Target, an MmcQ/YjbR family DNA-binding protein from Chitinophagaceae: MVTAENAKAIALSLPETGEQRHFNRTAFTVKKKIFATLSFEDKTLNLKFTPEAQFIFCPPGSDIIFAIPNGWGRQGWTTINLDKASKKLVMDALKEAYRIRVAK

Starting nanobody, numbered sequentially along its chain: QVQLQESGGGLVQPGGSLRLSCAASGFTISDAYMSWVRQAPGEGREWVSDIFARDGRTFYADSVKGRFTIARDNVKNTLYLLMDSLKSDDTAVYYCAREYTKDPDVPTPEFEHWGQGTQVTVSS

This is the structural model for those sequences.
Amino acid sequence: MVTAENAKAIALSLPETGEQRHFNRTAFTVKKKIFATLSFEDKTLNLKFTPEAQFIFCPPGSDIIFAIPNGWGRQGWTTINLDKASKKLVMDALKEAYRIRVAK
Amino acid sequence: QVQLQESGGGLVQPGGSLRLSCAASGFTISDAYMSWVRQAPGEGREWVSDIFARDGRTFYADSVKGRFTIARDNVKNTLYLLMDSLKSDDTAVYYCAREYTKDPDVPTPEFEHWGQGTQVTVSS
């Protein structure tokens, strides 16, 4: 279990990250582009992965970390349920989404 | 104000075809991420297909890929779902739904508007 505040602190600890509003979610940015969003209300973290990273992070049938079940998920967008996630998972996932965004 | 109205459902035999329509008003359909979602009796809602704002990229659930086609008519401001090779498992109420996309690379948290649904029943 990871609190939404802890997830935000982890995201903002990454170099040169910022935050902005994205509808009712907090968005985290690097190089002016969003790599993750957070809902305090739903306790969910959404992250942009490559399809390859998504496959690695998301076990089949997981209700902890899974592809968003639509066209966004088909392109790598992935949800973490913070109530069920370990801190290590949240840290690793945020670092990977960040790495993907800064790479190009 | 935004409104979505589905039509075109009905009773059809297995292997048959239907075309669902979703008439949109209050917004330009090509500016929105549009989806078809279905709900079978006693089941949760299942995403079927979507079409992206602007560039019109399309995506399909594995259960319908190759059988269903999502399409958009920008002149009539109408979304379509062309359903071929229908099976009993396709029996459901079909909804169209809108997500207004301000950032083309980032999902919004939820659909803002839903239609009332149209019933599709596949039986012999």
């Amino acid at each position: 279990m990871v609190t939404a505040e802890n997830a935000k602190a982890i995201a903002l600890s990454l170099p040169e990250t910022g935050e902005q509003r994205h509808f009712n979610r907090t968005a985290f940015t690097v190089k002016k582009k969003i790599f993750a969003t957070l809902s305090f209300e739903d306790k969910t973290l959404n992250l942009k992965f490559t399809p390859e990273a998504q496959f690695i992070f998301c076990p089949p049938g997981s209700d902890i970390i899974f592809a968003i079940p639509n066209g966004w998920g088909r392109q790598g967008w992935t949800t973490i349920n913070l109530d069920k996630a370990s801190k290590k998972l949240v840290m690793d996932a945020l670092k990977e989404a960040y790495r993907i965004r800064v790479a190009k | 104000q935004v409104q979505l109205q589905e039509s075109g459902g009905g009773l059809v035999q297995p292997g048959g075809s239907l075309r669902l329509s979703c008439a949109a008003s209050g917004f330009t359909i090509s500016d929105a991420y549009m989806s078809w979602v279905r709900q079978a009796p006693g089941e949760g809602r299942e995403w079927v297909s979507d079409i992206f704002a602007r560039d019109g990229r399309t995506f399909y659930a594995d259960s319908v890929k190759g059988r269903f086609t999502i399409a958009r008519d920008n002149v009539k401001n109408t979304l379509y779902l062309l359903m071929d090779s229908l099976k009993s498992d396709d029996t459901a109420v079909y909804y169209c739904a809108r997500e207004y996309t301000k950032d083309p690379d980032v999902p919004t948290p939820e659909f803002e508007h839903w239609g009332q649904g149209t019933q599709v029943t596949v039986s012999s």

All structures and binding outcomes were computed, not measured.

The first design carried P107S in CDR3. Binder Pro107 had rested against target Trp72 and Trp77, its backbone hydrogen-bonded to target His22. The predicted outcome was a large loss of affinity. No reliable pose emerged, perhaps because polar, flexible serine could replace neither the ring's packing nor its restraint on the loop.

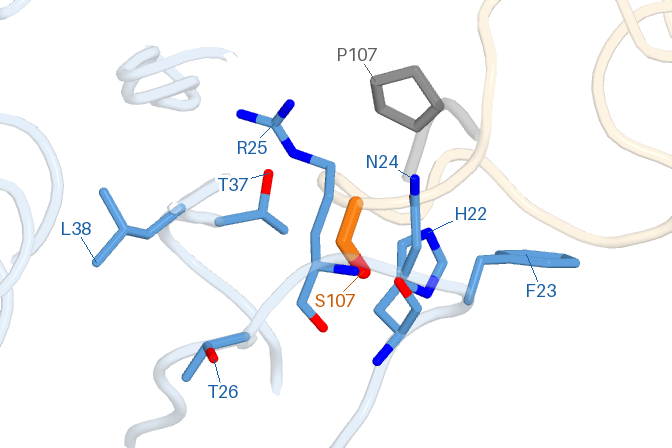
P107S overlaid on the baseline pose, with the old side chain gray, the new one orange, and target residues including His22, Phe23 and Arg25 blue. Each close-up shows one of several predicted models, with close polar atoms joined by dashes; the description keeps to bonds found in a majority of the models.

P107A put a methyl group in place of the same ring beside the target tryptophans. Introducing it gave a steep decline in predicted binding. The complex was uncertain, suggesting that a small nonpolar side chain was not enough without proline's shape.

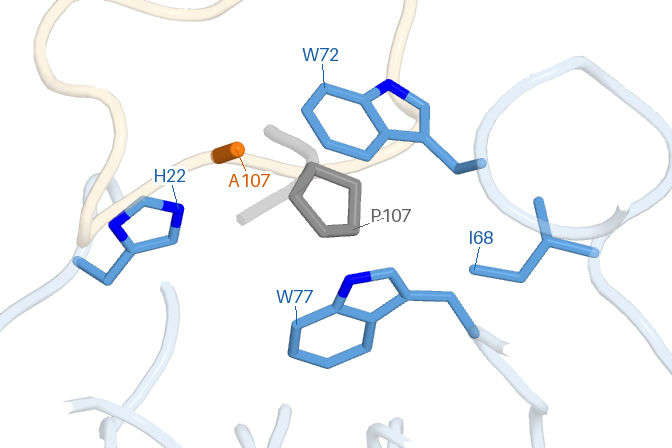
P107A overlaid on the baseline pose near target His22, Ile68, Trp72 and Trp77.

P107F offered those tryptophans an aromatic ring instead of proline. Against the baseline, it was predicted to underperform badly. With no dependable pose here either, added hydrophobic bulk seemed no substitute for a compact, rigid residue.

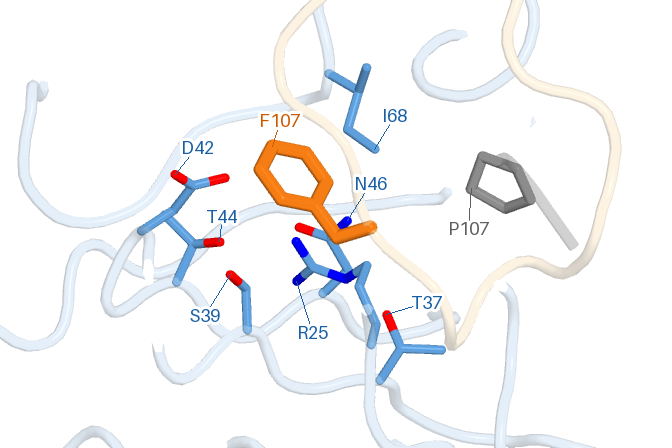
P107F overlaid on the baseline pose near target Arg25, Thr37 and Ile68.

P104L changed a CDR3 proline that only grazed target Trp72. The predicted outcome was a gain of affinity, and this became the baseline. Leucine made equally slight contact, so the contacts did not explain the gain.

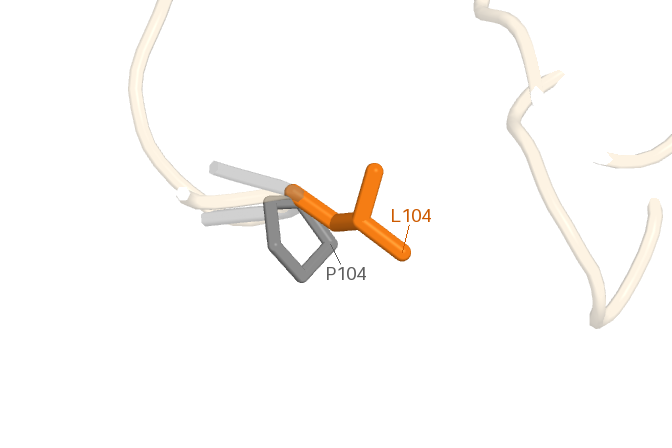
P104L, with no target residue close enough to draw.

The next design combined D50S, F52W, E99R and F111Y. Binder Asp50 had hydrogen-bonded to the target's Gly71 backbone and Glu99 to its Trp72, while Phe52 lay against both; Phe111 had no steady partner. Introducing the set sharply reduced predicted binding. No trustworthy pose remained, possibly through crowding or the charge reversal at 99.

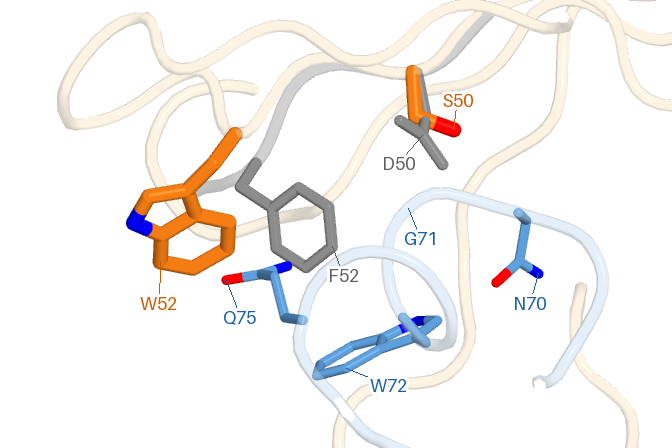
F52W and D50S overlaid on the baseline pose near target Gly71, Trp72 and Gln75.

D50E, V106Y, P109M and E110Q came together. Binder Asp50 had bonded to target Gly71, Val106 had nestled among target His22, Ile34 and Trp77, and Pro109 had touched target Phe23; Glu110 lacked lasting contact. The set fell far below the baseline in predicted binding. Its placement was uncertain, and tyrosine may have overfilled the valine site.

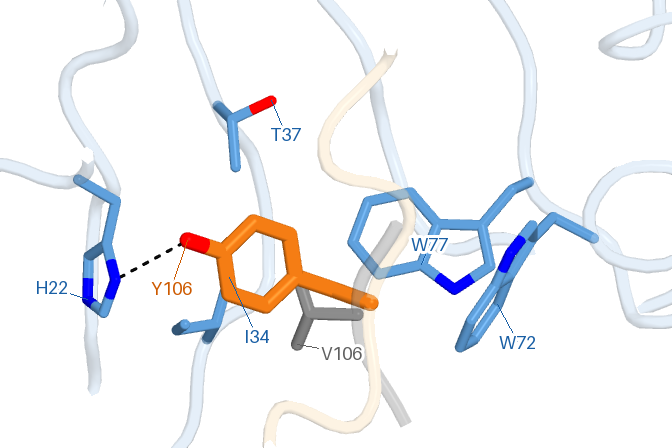
V106Y with target His22, Ile34 and Trp77.

Y100P and P109G altered binder residues beside target Phe23, which Tyr100 had brushed and Pro109 had leaned on. The predicted outcome was a gain of affinity, and both were carried forward. Gly109 made no steady contact, but binder Pro100 and Lys102 now met Phe23. New hydrogen bonds joined the binder's Val106 backbone to target His22 and its Glu110 to target Asn24. Relocating the loop's rigid point probably let it settle differently.

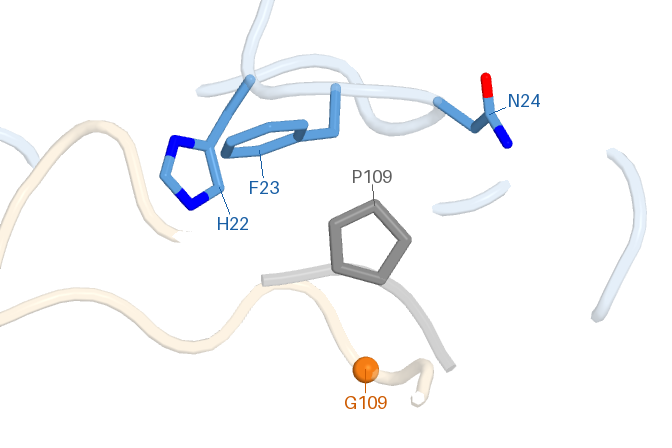
P109G with target His22, Phe23 and Asn24.

P100Y, K102P and L104P followed, returning positions 100 and 104 to their starting residues. Binder Pro100 and Lys102 had contacted target Phe23, and Leu104 had skimmed target Trp72. Introducing them gave a large improvement in predicted binding and a new baseline. Tyr100 kept the Phe23 contact, Pro102 covered target His22 and Phe23, and Pro104 stayed peripheral. Binder Thr101 gained a hydrogen bond to His22, while binder Thr108 and Glu110 added packing against His22 and Phe23 respectively. Pro102 may have braced the loop against these rings, though its effect was not isolated.

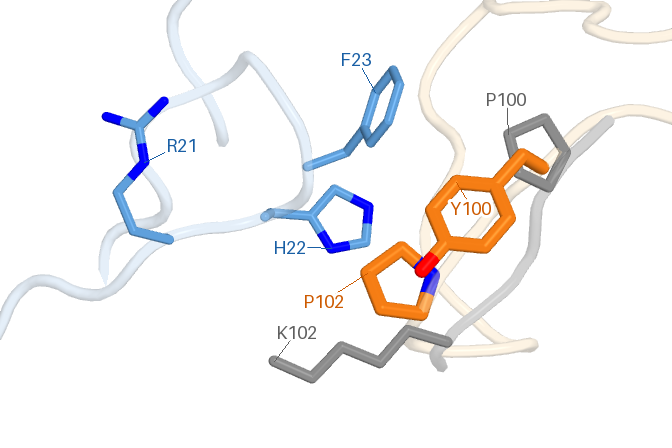
K102P and P100Y with target Arg21, His22 and Phe23.

F52T, E99L, P107F and T108Q were tried together. Binder Phe52, Glu99 and Pro107 had surrounded target Trp72, and Thr108 had lain against target His22 and Phe23. The design was predicted to trail the baseline widely. Leu99 and Phe107 still met Trp72, but Thr52 disengaged, Gln108 made only glancing contact, and the hydrogen bonds to His22 and Trp72 disappeared. Hydrophobic packing apparently could not compensate.

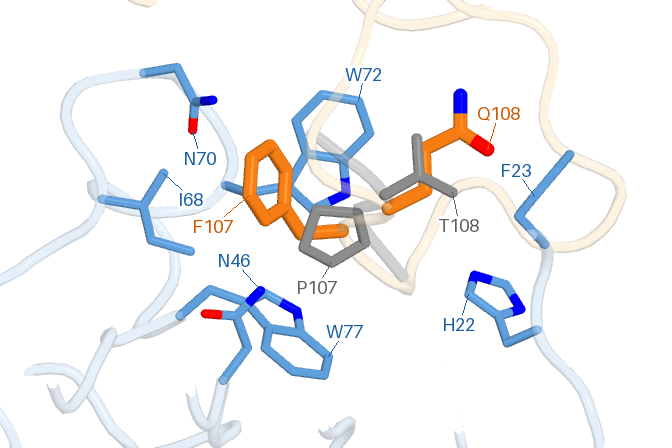
P107F and T108Q with target His22, Phe23, Trp72 and Trp77.

F52S, E99F, T101N and P107V replaced those same neighbours of target Trp72, plus the threonine bonded to target His22. The predicted outcome was a large loss of affinity. Without a credible pose the cause was unclear, although removing Pro107 had been costly on its own.

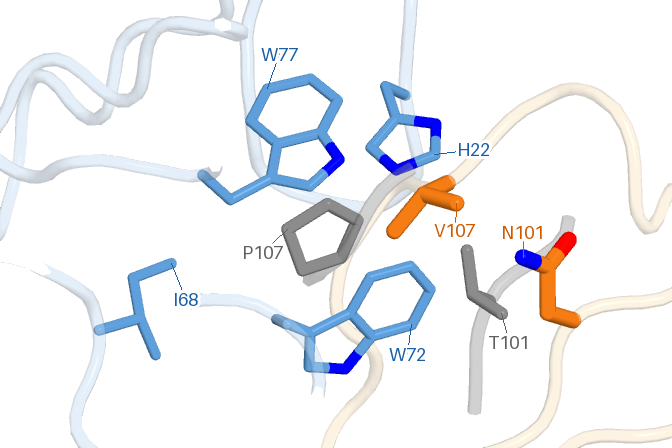
P107V and T101N overlaid on the baseline pose near target His22, Trp72 and Trp77.

E110W was paired with F111Y. Binder Glu110 had touched target Phe23 and hydrogen-bonded to Asn24, close to the target's like-charged Asp42; Phe111 had no stable contact. Introducing the pair gave no real shift in predicted binding, and it was not kept. Trp110 lay against Phe23, Tyr111 bonded to target Asn70, and binder Trp47 reached target Gly71. These gains may have merely offset the lost Asn24 bond.

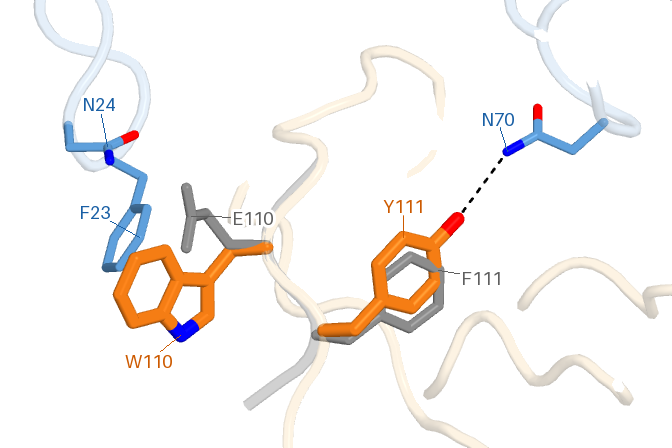
E110W and F111Y with target Phe23, Asn24 and Asn70.

F52G removed the CDR2 ring that had covered target Gly71 and Trp72. It roughly matched the baseline in predicted binding and was not retained. Gly52 had no steady partner, binder Tyr33 replaced Arg57 in bonding to target Gln75, and binder Thr101 lost its bond to target His22. The ring appeared dispensable, perhaps because neighbours adjusted.

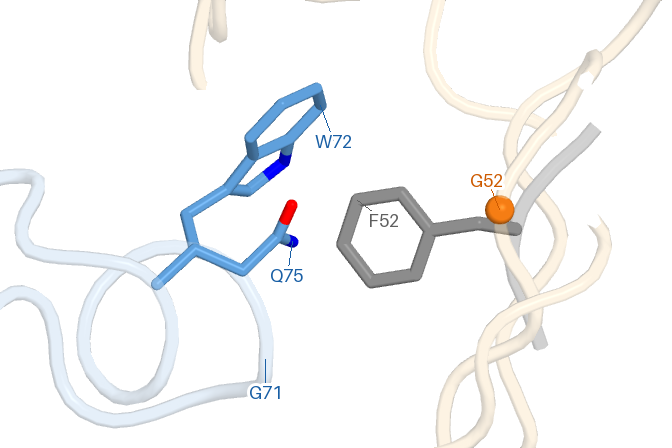
F52G with target Gly71, Trp72 and Gln75.

Y33S, A53P, R57K and E110W spanned all three CDRs. Binder Tyr33 had rested on target Trp72, Arg57 and Glu110 had bonded to target Gln75 and Asn24 respectively, and Ala53 had no regular contact. The predicted outcome was a gain of affinity, making this the baseline. Ser33 and Lys57 only skimmed the target, Pro53 stayed clear, and Thr101 lost its bond, but Trp110 met target Phe23 and binder Pro107 reached target Ile68. Relieving repulsion near target Asp42 may have helped, although E110W had brought no gain alongside F111Y.

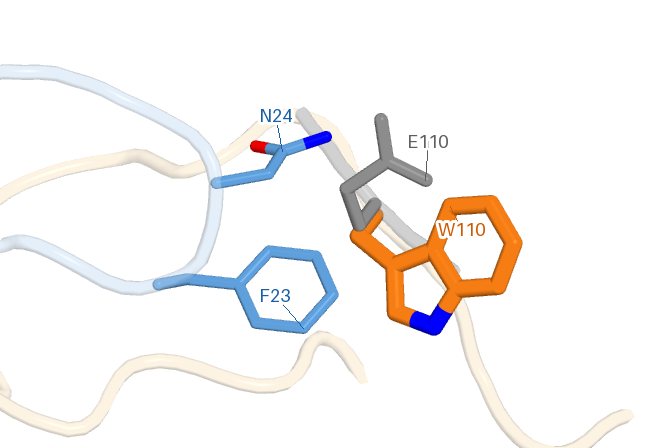
E110W with target Phe23 and Asn24.

F59W, D103N and P107Y came next. Binder Phe59 had covered target Gly71, Arg74 and Gln75, Asp103 had brushed target His22 and Ile34, and Pro107 had sat against target Ile68, Trp72 and Trp77. Introducing them caused a steep decline in predicted binding. The new side chains kept those partners, yet the backbone bonds to His22 vanished and binder Pro102 and Thr108 left target Phe23, suggesting a displaced loop.

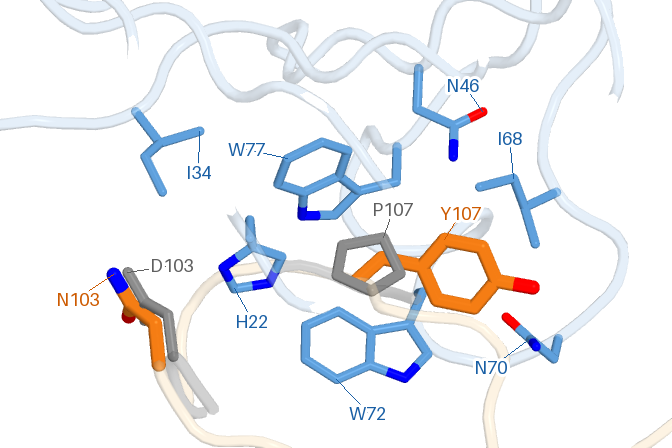
P107Y and D103N with target His22, Ile34, Trp72 and Trp77.

T101Y, D103H and V106L enlarged three CDR3 residues. Thr101 and Asp103 had been marginal contacts, whereas Val106 had fitted against target His22, Ile34 and Trp77. The set stood far below the baseline in predicted binding. No convincing complex formed; even leucine may have been too long for position 106, though it was not tested alone.

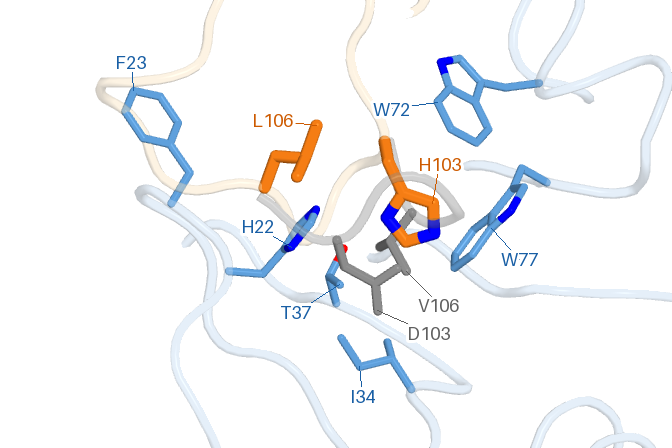
V106L and D103H overlaid on the baseline pose near target His22, Ile34 and Trp77.

E99V, Y100Q, V106F and P107R altered the binder's contacts with target Trp72, Phe23, Ile34 and Trp77 respectively. The predicted outcome was a large loss of affinity. The pose was unresolved, plausibly because bulk and charge had entered a snug, largely nonpolar site.

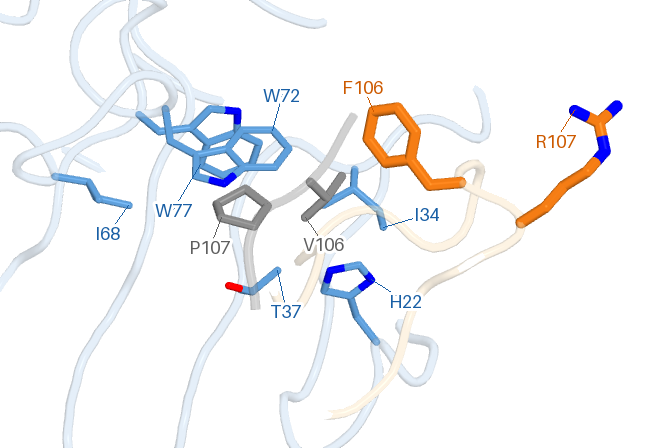
V106F and P107R overlaid on the baseline pose near target Ile34, Trp72 and Trp77.

P102Y and P107L replaced one binder proline lying on target His22 and Phe23 and another on the target tryptophans. Introducing both greatly weakened predicted binding. The binder could not be placed reliably, consistent with CDR3 needing rigidity there.

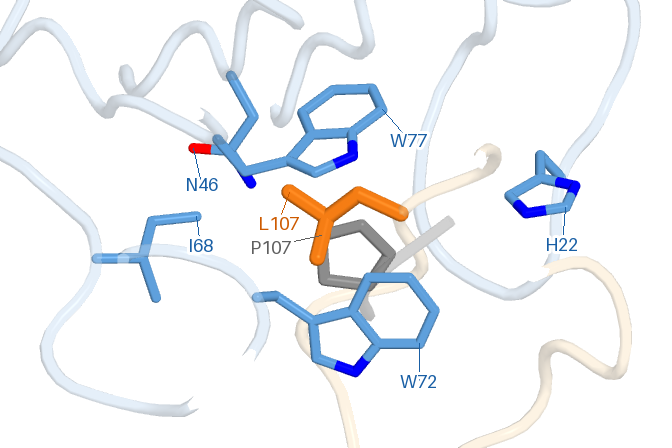
P107L with target His22, Ile68, Trp72 and Trp77.

D50Q and F52V changed the binder aspartate bonded to target Gly71 and the ring over target Gly71 and Trp72. Against the baseline, the pair was predicted to underperform severely. Gln50 kept the bond and pressed on Gly71, Val52 only grazed target Gln75, and binder Trp47 left target Pro69. Since F52G had been tolerated, the longer residue at 50 was the likelier cause, though unproven.

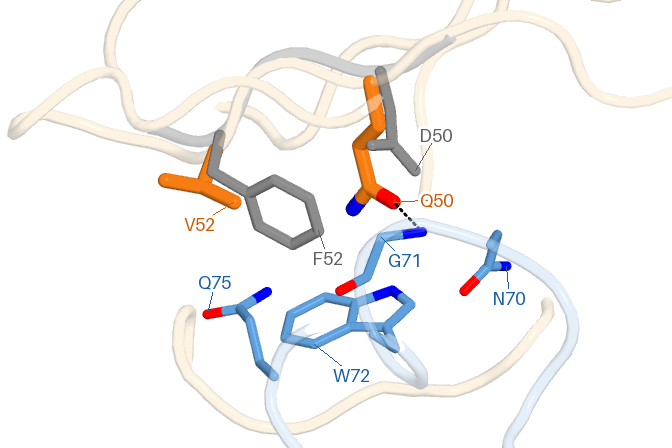
D50Q and F52V with target Asn70, Gly71, Trp72 and Gln75.

The best design differed from the start by Y33S, A53P, R57K, K102P, P109G and E110W, with a confidently modelled interface and far better predicted binding: QVQLQESGGGLVQPGGSLRLSCAASGFTISDASMSWVRQAPGEGREWVSDIFPRDGKTFYADSVKGRFTIARDNVKNTLYLLMDSLKSDDTAVYYCAREYTPDPDVPTGWFEHWGQGTQVTVSS

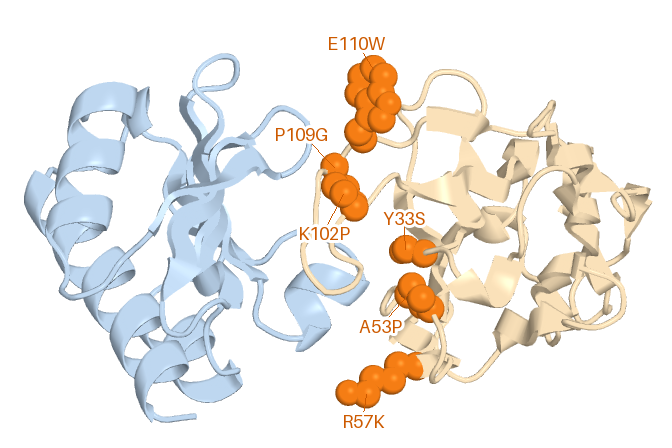
The final complex, with the target pale blue, the binder pale orange and side chains differing from the start as orange spheres.

The predictions favored a CDR3 shaped to fit the target's aromatic residues. Compact binder Val106 and Pro107 sat against target Ile34, Ile68, Trp72 and Trp77 while their backbones bonded to target His22. Binder Glu99 bonded to Trp72, and the Asp105 backbone to Trp77. Around target Phe23, the preferred loop offered Thr108 and the rings of Tyr100, Pro102 and Trp110, with glycine at 109.

Along target Gly71 to Gln75, the favored design kept short, polar binder Asp50 and aromatic Trp47 and Phe59, and held target Arg74 through an Asp62 salt bridge and the Tyr60 backbone. Binder positions 33, 53, 57 and 104 tolerated change, and 52 accepted glycine. The predictions argued most clearly against replacing Pro107 and, from combined changes only, against enlarging Val106 or altering Asp50 or Glu99.